Q: What is the target, and where does the binder sit?

A: It is the autoproteolytic subunit of bacterial DNA polymerase V, an error-prone enzyme that copies past DNA damage. The site centers on the strand at its C-terminal end, along with neighboring strands and a glycine-rich turn.

Q: The target sequence is MSIKETRAVIIGQAAQPDGSPGCPLYLSPVKAGFPSPAEEYVEQALNLHSYAVKNEAATFFLRASGDSMTGAGIFDGDILVVDRSVPADHKRIVIAAIDGELTVKRLLRQNGSVYLAPENPDYPKFDITNREYVHIWGVVTFALHKL

The starting design, an 84-residue minibinder, is GSYSVRPKMKKYGDNLVPTLLVSVDDGESIQLRQLNAEDELEAYVYSEEEAIRILEAVVKVEKDEELVADFKEAIEIMKANLNQ

The two are predicted to dock like this:
């Protein structure tokens, strides 16, 4: 059986890296089915912290390849939405840079140790507590799947 | 044409993952899985607009022309309905 750790390849960025908007106060003029006099204010309040999801300068799109993350709903061929501005906390699905490759793992912090764990029992988790050459590149926020 | 946007909790292994199923006229479906959602209600409040934003950004970078065409059709239909 071929075992393929889920890897990721950058396919693009949501916004121009240079010349980004000067003010991050862009609140989407979202008129979704919320027609009320307060919808503009509600939209602003909801979008201020949601702008981390809409932070286009820190948002990248990656193509996933492999099957080590299927238990998290990430499948071969998926487009991953990755936000480099989101903190990589315990239990977050992250993109880790290891030996020049971007891989997809769940970050676990346990008893002072740090692990990169697959979401597939056929794959091992890795202790990275003292591995200075492993970098957390960003947090995976969405996976887009075409049926 | 028509579209549908349907929220669903999907189970993968031991994980429950909020999923937005986006369907368009000819029965094609796109699934958007929200991996960082803190609760199901928050995800659904933003789902159509979030899906539009994600799809708009993806079409700028995706090279599969057939997939891009499908995404653009879904975007146009969803935007027209949101602007009503």

How do they meet?

A: The binder's third strand pairs with the target's terminal strand, with backbone hydrogen bonds running from binder S29, Q31, R33 and L35 to target L147, H145, A143 and T141. Its first helix covers target F61, I79, F142 and L144. All structures and binding outcomes here come from computation, not measurement.

Q: Each round puts mutations into the template, the best binder so far. What do Y12N and D70E do?

A: Predicted binding is much weaker. Y12, on the first strand, lies against target G71, G73 and F75, while D70, on the second helix, only grazes target K146. The variant cannot be placed reliably. Glycines leave backbone exposed for a flat ring to cover, so losing the ring is a plausible cause, though D70E may contribute.

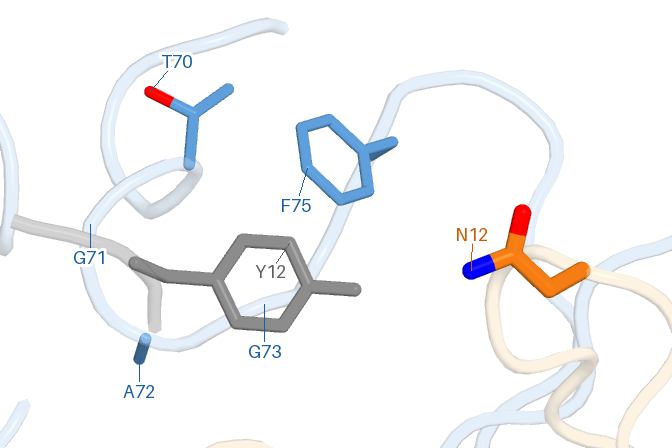
Y12N near target G71, G73 and F75, with the old side chain gray, the new one orange and target residues blue. Throughout, dashed lines are the polar contacts of just the one model drawn; the text goes by what most predictions agree on, which may be fewer bonds.

Q: What about R53K with E62D?

A: The pair comes out behind in the prediction. R53, in the first helix, has no consistent target contact, and E62, in the following loop, forms a salt bridge with target R63. Both mutations preserve charge, yet the variant's position becomes uncertain. The contacts don't explain why.

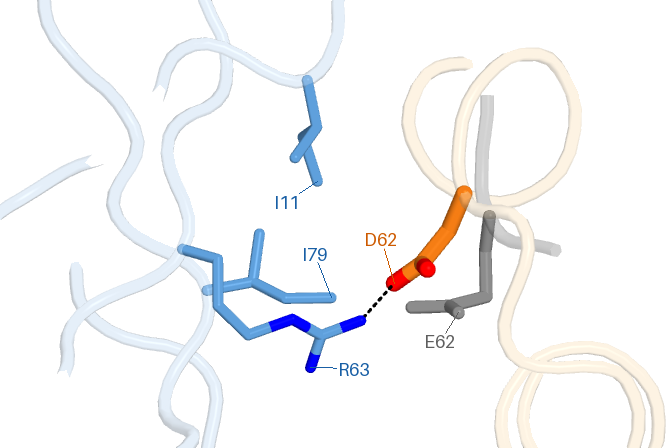
E62D beside target I11, R63 and I79.

Q: And R33L with L35I?

A: This variant is far less likely to bind, by the model. R33 lies along target G73, F75 and H145 and pairs its charge with D78. L35, just past the strand, nestles among target I74, I93, V140, T141 and F142. No dependable pose emerges. Leucine lacks arginine's reach and polar tip, and isoleucine branches nearer the backbone than leucine, so either could spoil the fit.

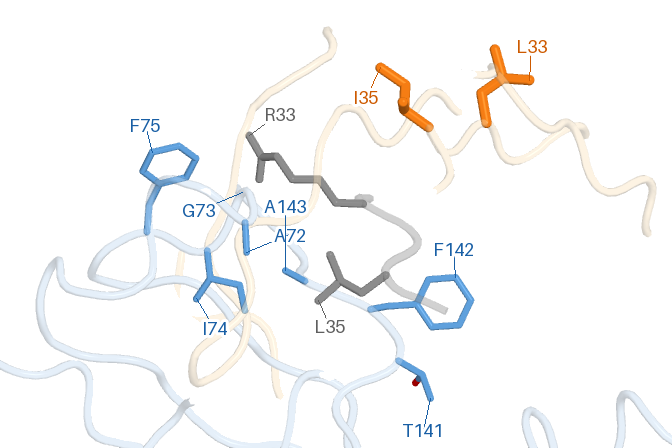
R33L and L35I among target G73, I74, F75, T141 and F142.

Q: How does Q31M fare?

A: It is expected to reduce affinity. Q31 hydrogen bonds through its backbone to target H145 and rests against L147. With methionine, the arrangement is unresolved. The two side chains are similar in length, which suggests that glutamine's polar amide matters.

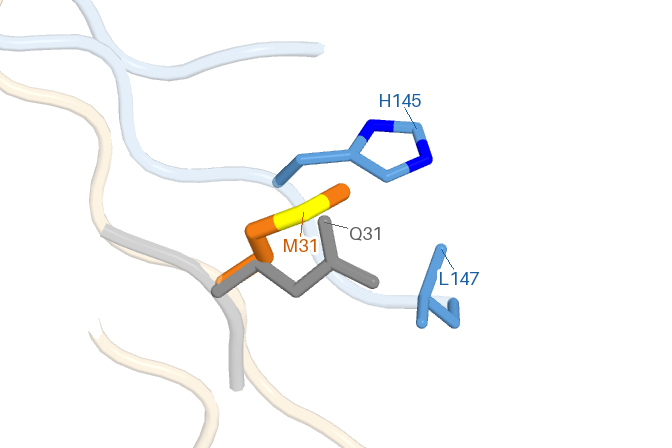
Q31M next to target H145 and L147.

Q: What happens with L32I and E62D?

A: They are predicted to boost binding greatly, and this becomes the template. I32 touches target F142 and L144, as leucine did. D62 keeps the salt bridge to target R63 and also meets I11. The binder shifts, bringing its Q31 against target H145, its I54 against L144 and its L67 against I79. Isoleucine favors strands and may steady the paired edge. E62D also appeared in a losing pair, but neither mutation is tested alone, so the credit stays shared.

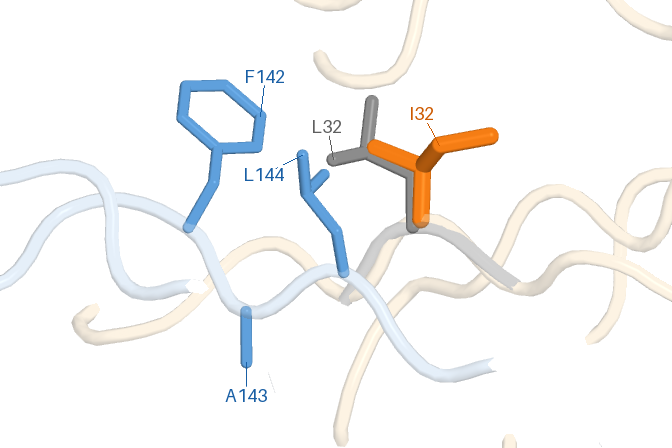
L32I beside target F142, A143 and L144.

Q: What does Q31H do?

A: It comes out far behind in the prediction. Q31 now meets target H145 through both packing and a backbone bond, whereas the histidine variant finds no convincing placement. Polarity alone seems insufficient, and a rigid ring may fit poorly where a flexible chain lay.

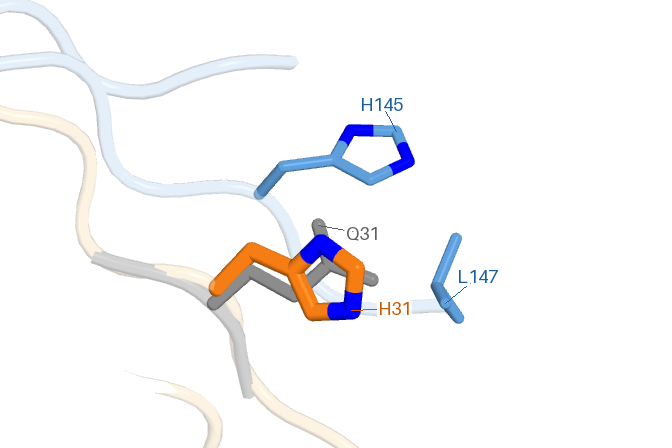
Q31H next to target H145 and L147.

Q: How about Q34G with D70R?

A: Predicted binding is far weaker. Q34, in the paired strand, leans on target F142, and D70 now forms a salt bridge with target K146. The variant's binding mode is unclear. Glycine removes a side chain and tends to loosen strands, while arginine would put positive charge beside a lysine. Either could be costly.

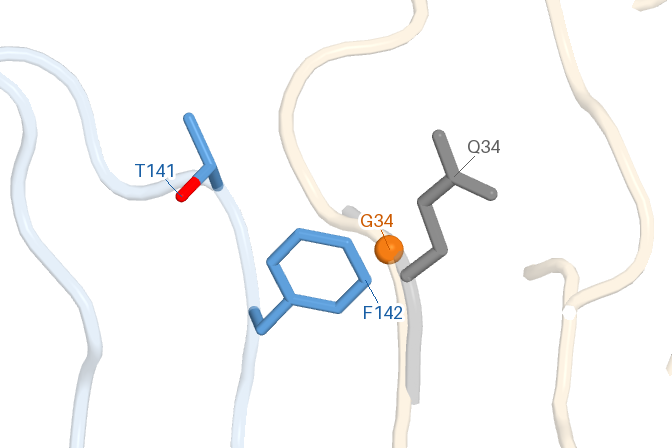
Q34G near target T141 and F142.

Q: And N15P with Q31I?

A: Together they are expected to reduce affinity sharply. N15, on the second strand, hydrogen bonds to the backbone of target G71 and to R106 and E119, while Q31 lies on target H145. No trustworthy complex results. Proline cannot supply asparagine's side-chain bonds, and isoleucine removes the amide at 31, so both are suspects.

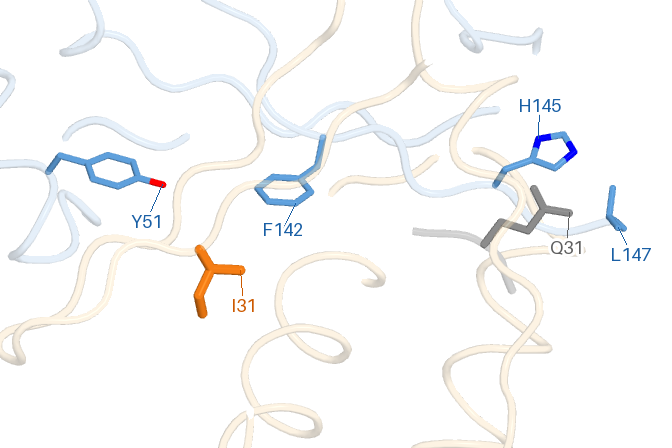
Q31I near target Y51, F142, H145 and L147.

Q: What do E38D and V61S bring?

A: They are predicted to diminish binding greatly. Loop residue E38 only brushes target H90, and D38 has no lasting contact. V61, in the first helix, packs against target G12 and F61. Serine keeps G12 and hydrogen bonds to the backbone of target Q13, but leaves F61. Elsewhere, binder D64 gains a salt bridge to target R63, and Q31 stops packing on target H145. The new polar bonds apparently fail to repay the lost packing.

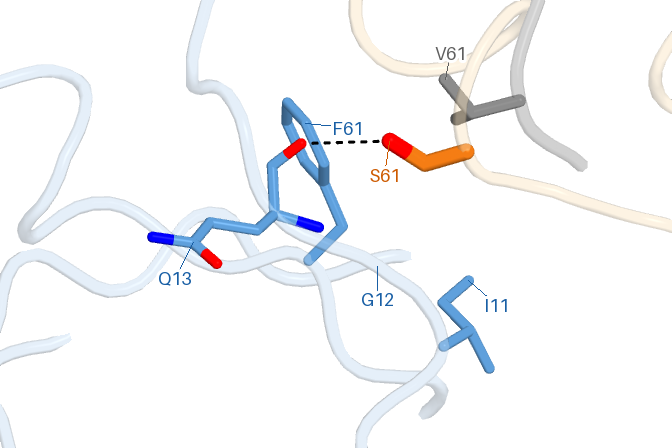
V61S among target I11, G12, Q13 and F61.

Q: What about Y12D with G13D?

A: By the model, binding becomes much less likely. Y12 covers target G71, G73 and F75, and G13, in the adjoining loop, just reaches target G71. The variant has no settled position. This again fits a need for a ring at 12, although replacing a loop glycine and adding neighboring negative charges could also hurt.

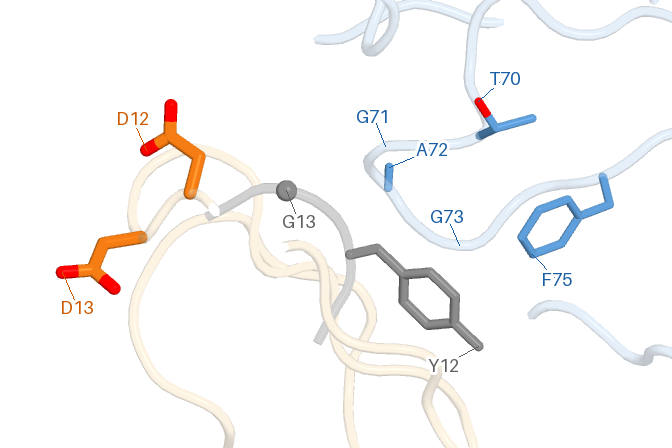
Y12D and G13D near target T70, G71, A72, G73 and F75.

Q: How do S29I and E38T fare?

A: The prediction puts them well behind. S29 makes a backbone bond with target L147 at the end of the strand pairing, and E38 skims target H90. Where the variant sits is uncertain. Isoleucine could make the same backbone bond, so the contacts offer no clear explanation.

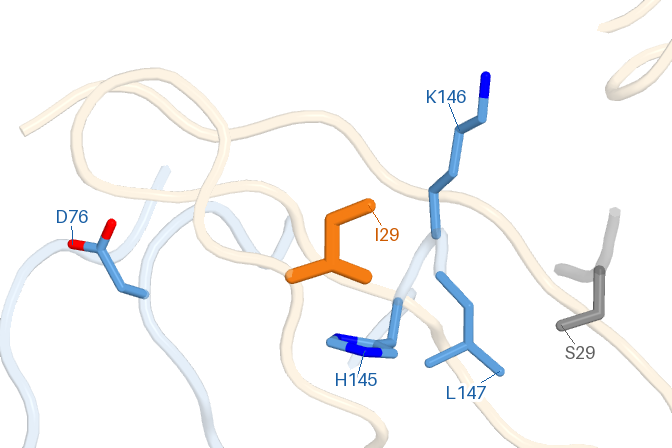
S29I near target D76, H145, K146 and L147.

Q: And Q31Y with A57Y?

A: Expected affinity is greatly reduced. Q31 rests on target H145, and A57, in the first helix, sits against target F61. The tyrosine variant cannot be positioned with confidence. Both mutations put large rings where slimmer side chains already touch the target, so crowding is a reasonable guess.

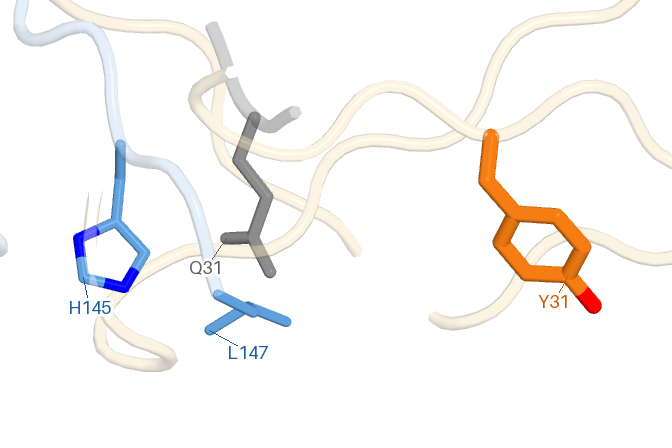
Q31Y beside target H145 and L147.

Q: What follows from R33N and V58W?

A: Predicted binding is weaker. N33 retains arginine's hydrogen bonds to the backbones of target G73 and A143, but loses the packing on G73, F75 and H145 and the salt bridge to D78. In the first helix, W58 keeps valine's contacts with target I79 and L144 but loses F61. The binder shifts, and although its S29 gains packing on target L147, its Q31, I32 and D62 lose packing on H145, L144 and I11. Asparagine may be too short, tryptophan too bulky, or both.

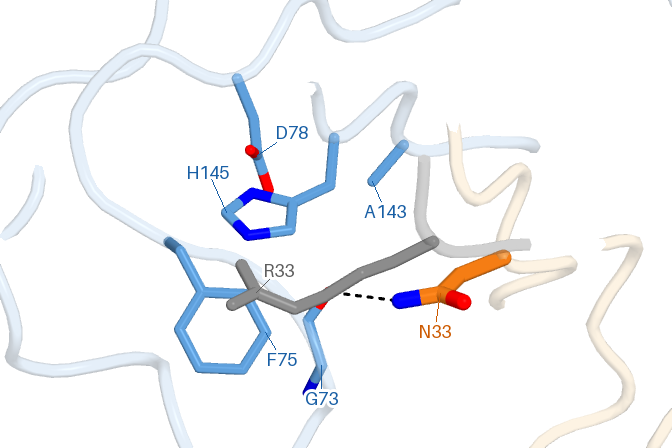
R33N among target G73, F75, D78, A143 and H145.

Q: What does Y12F do?

A: It is expected to enhance affinity, and it joins the template. Phenylalanine covers target G71, G73 and F75 just as tyrosine did. The hydroxyl therefore seems dispensable, and a fully nonpolar ring may suit the patch better. Binder R33 loses its salt bridge to target D78, suggesting that this bridge is not essential.

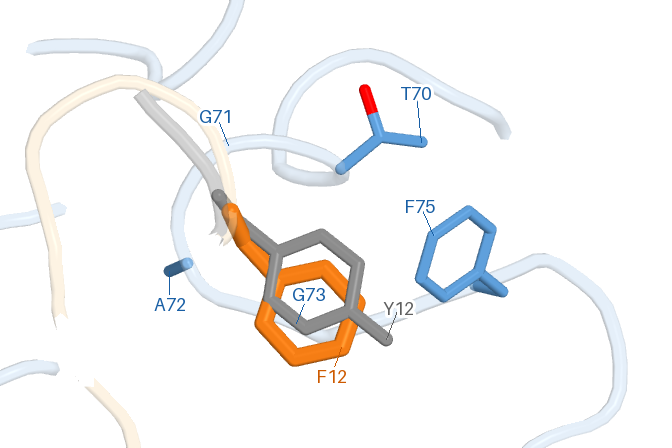
Y12F against target G71, G73 and F75.

Q: How about I32T with L35F?

A: This pair is predicted to diminish binding severely. I32 packs against target L144, and L35 fits among target I74 and V140 through A143. No reliable pose is found. Threonine keeps isoleucine's branching but offers less nonpolar surface, while phenylalanine may overfill leucine's space.

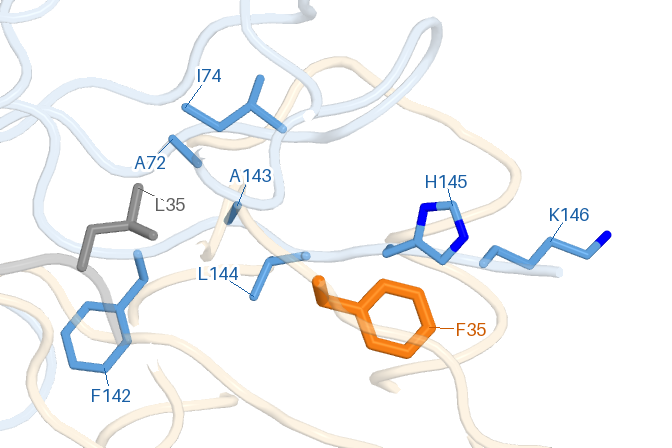
L35F near target I74, F142 and A143.

Q: And Q31G with I54K?

A: The variant is much less likely to bind, by the model. Q31 lies on target H145, and I54, in the first helix, covers target F142 and L144. The new complex is poorly defined. Glycine probably weakens the strand, and lysine would bring a charge onto a hydrophobic patch, but their effects cannot be separated.

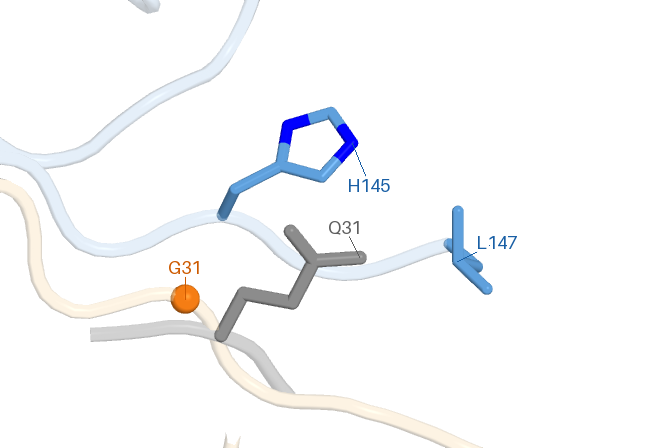
Q31G beside target H145 and L147.

Q: What does Q31M do on the current template?

A: It comes out far behind in the prediction. Methionine keeps glutamine's backbone bond and packing with target H145 and adds L147. Binder F12 gains target A72, while binder I30 and F71 lose target K146 and I79. The contacts don't account for so large a drop, but methionine has now lost on two backgrounds, again pointing to a preference for glutamine.

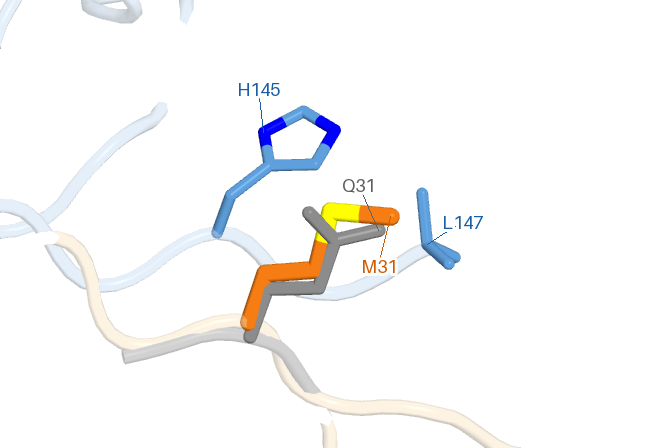
Q31M against target H145 and L147.

Q: What about Y44M with A57S?

A: Predicted binding is stronger, so both enter the template. Loop position 44 has no stable target contact with either side chain. S57 touches target F61 as alanine did, and binder V58 loses contact with target L144. Serine seems small enough to fit, but the contacts don't explain the gain, and either mutation could be responsible.

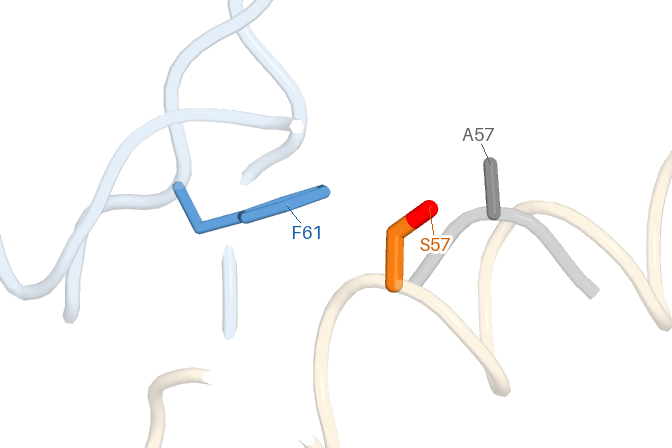
A57S beside target F61.

Q: Which design is best overall?

A: The one carrying Y12F, L32I, Y44M, A57S and E62D. It comes out far ahead of the start in the prediction, with a confidently modelled interface. Its sequence is GSYSVRPKMKKFGDNLVPTLLVSVDDGESIQIRQLNAEDELEAMVYSEEEAIRILESVVKVDKDEELVADFKEAIEIMKANLNQ

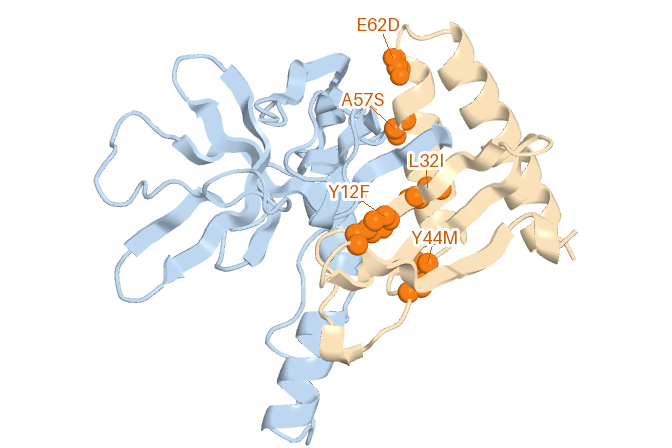
The final complex, with the target pale blue, the binder pale orange and side chains that differ from the start as orange spheres.

Q: What does this target want from a binder?

A: The predictions favor a strand paired with target T141 through L147, with glutamine at binder position 31, isoleucine at 32, arginine at 33 and leucine at 35. Around it, they favor phenylalanine at 12 over the target's glycine-rich turn, and hydrophobic side chains at 54, 58 and 61 over target F142, L144, I79 and F61, with a small residue at 57. The best design also keeps asparagine at 15 for hydrogen bonding, and aspartates at 62 and 70 facing target R63 and K146.

The predictions argue against replacing Q31, losing the ring at 12, putting glycine in the paired strand, adding bulky rings at 35, 57 or 58, or placing polar side chains at 32, 54 or 61. The evidence is firmest for glutamine at 31 and for phenylalanine over tyrosine at 12, since the other mutations came only in pairs.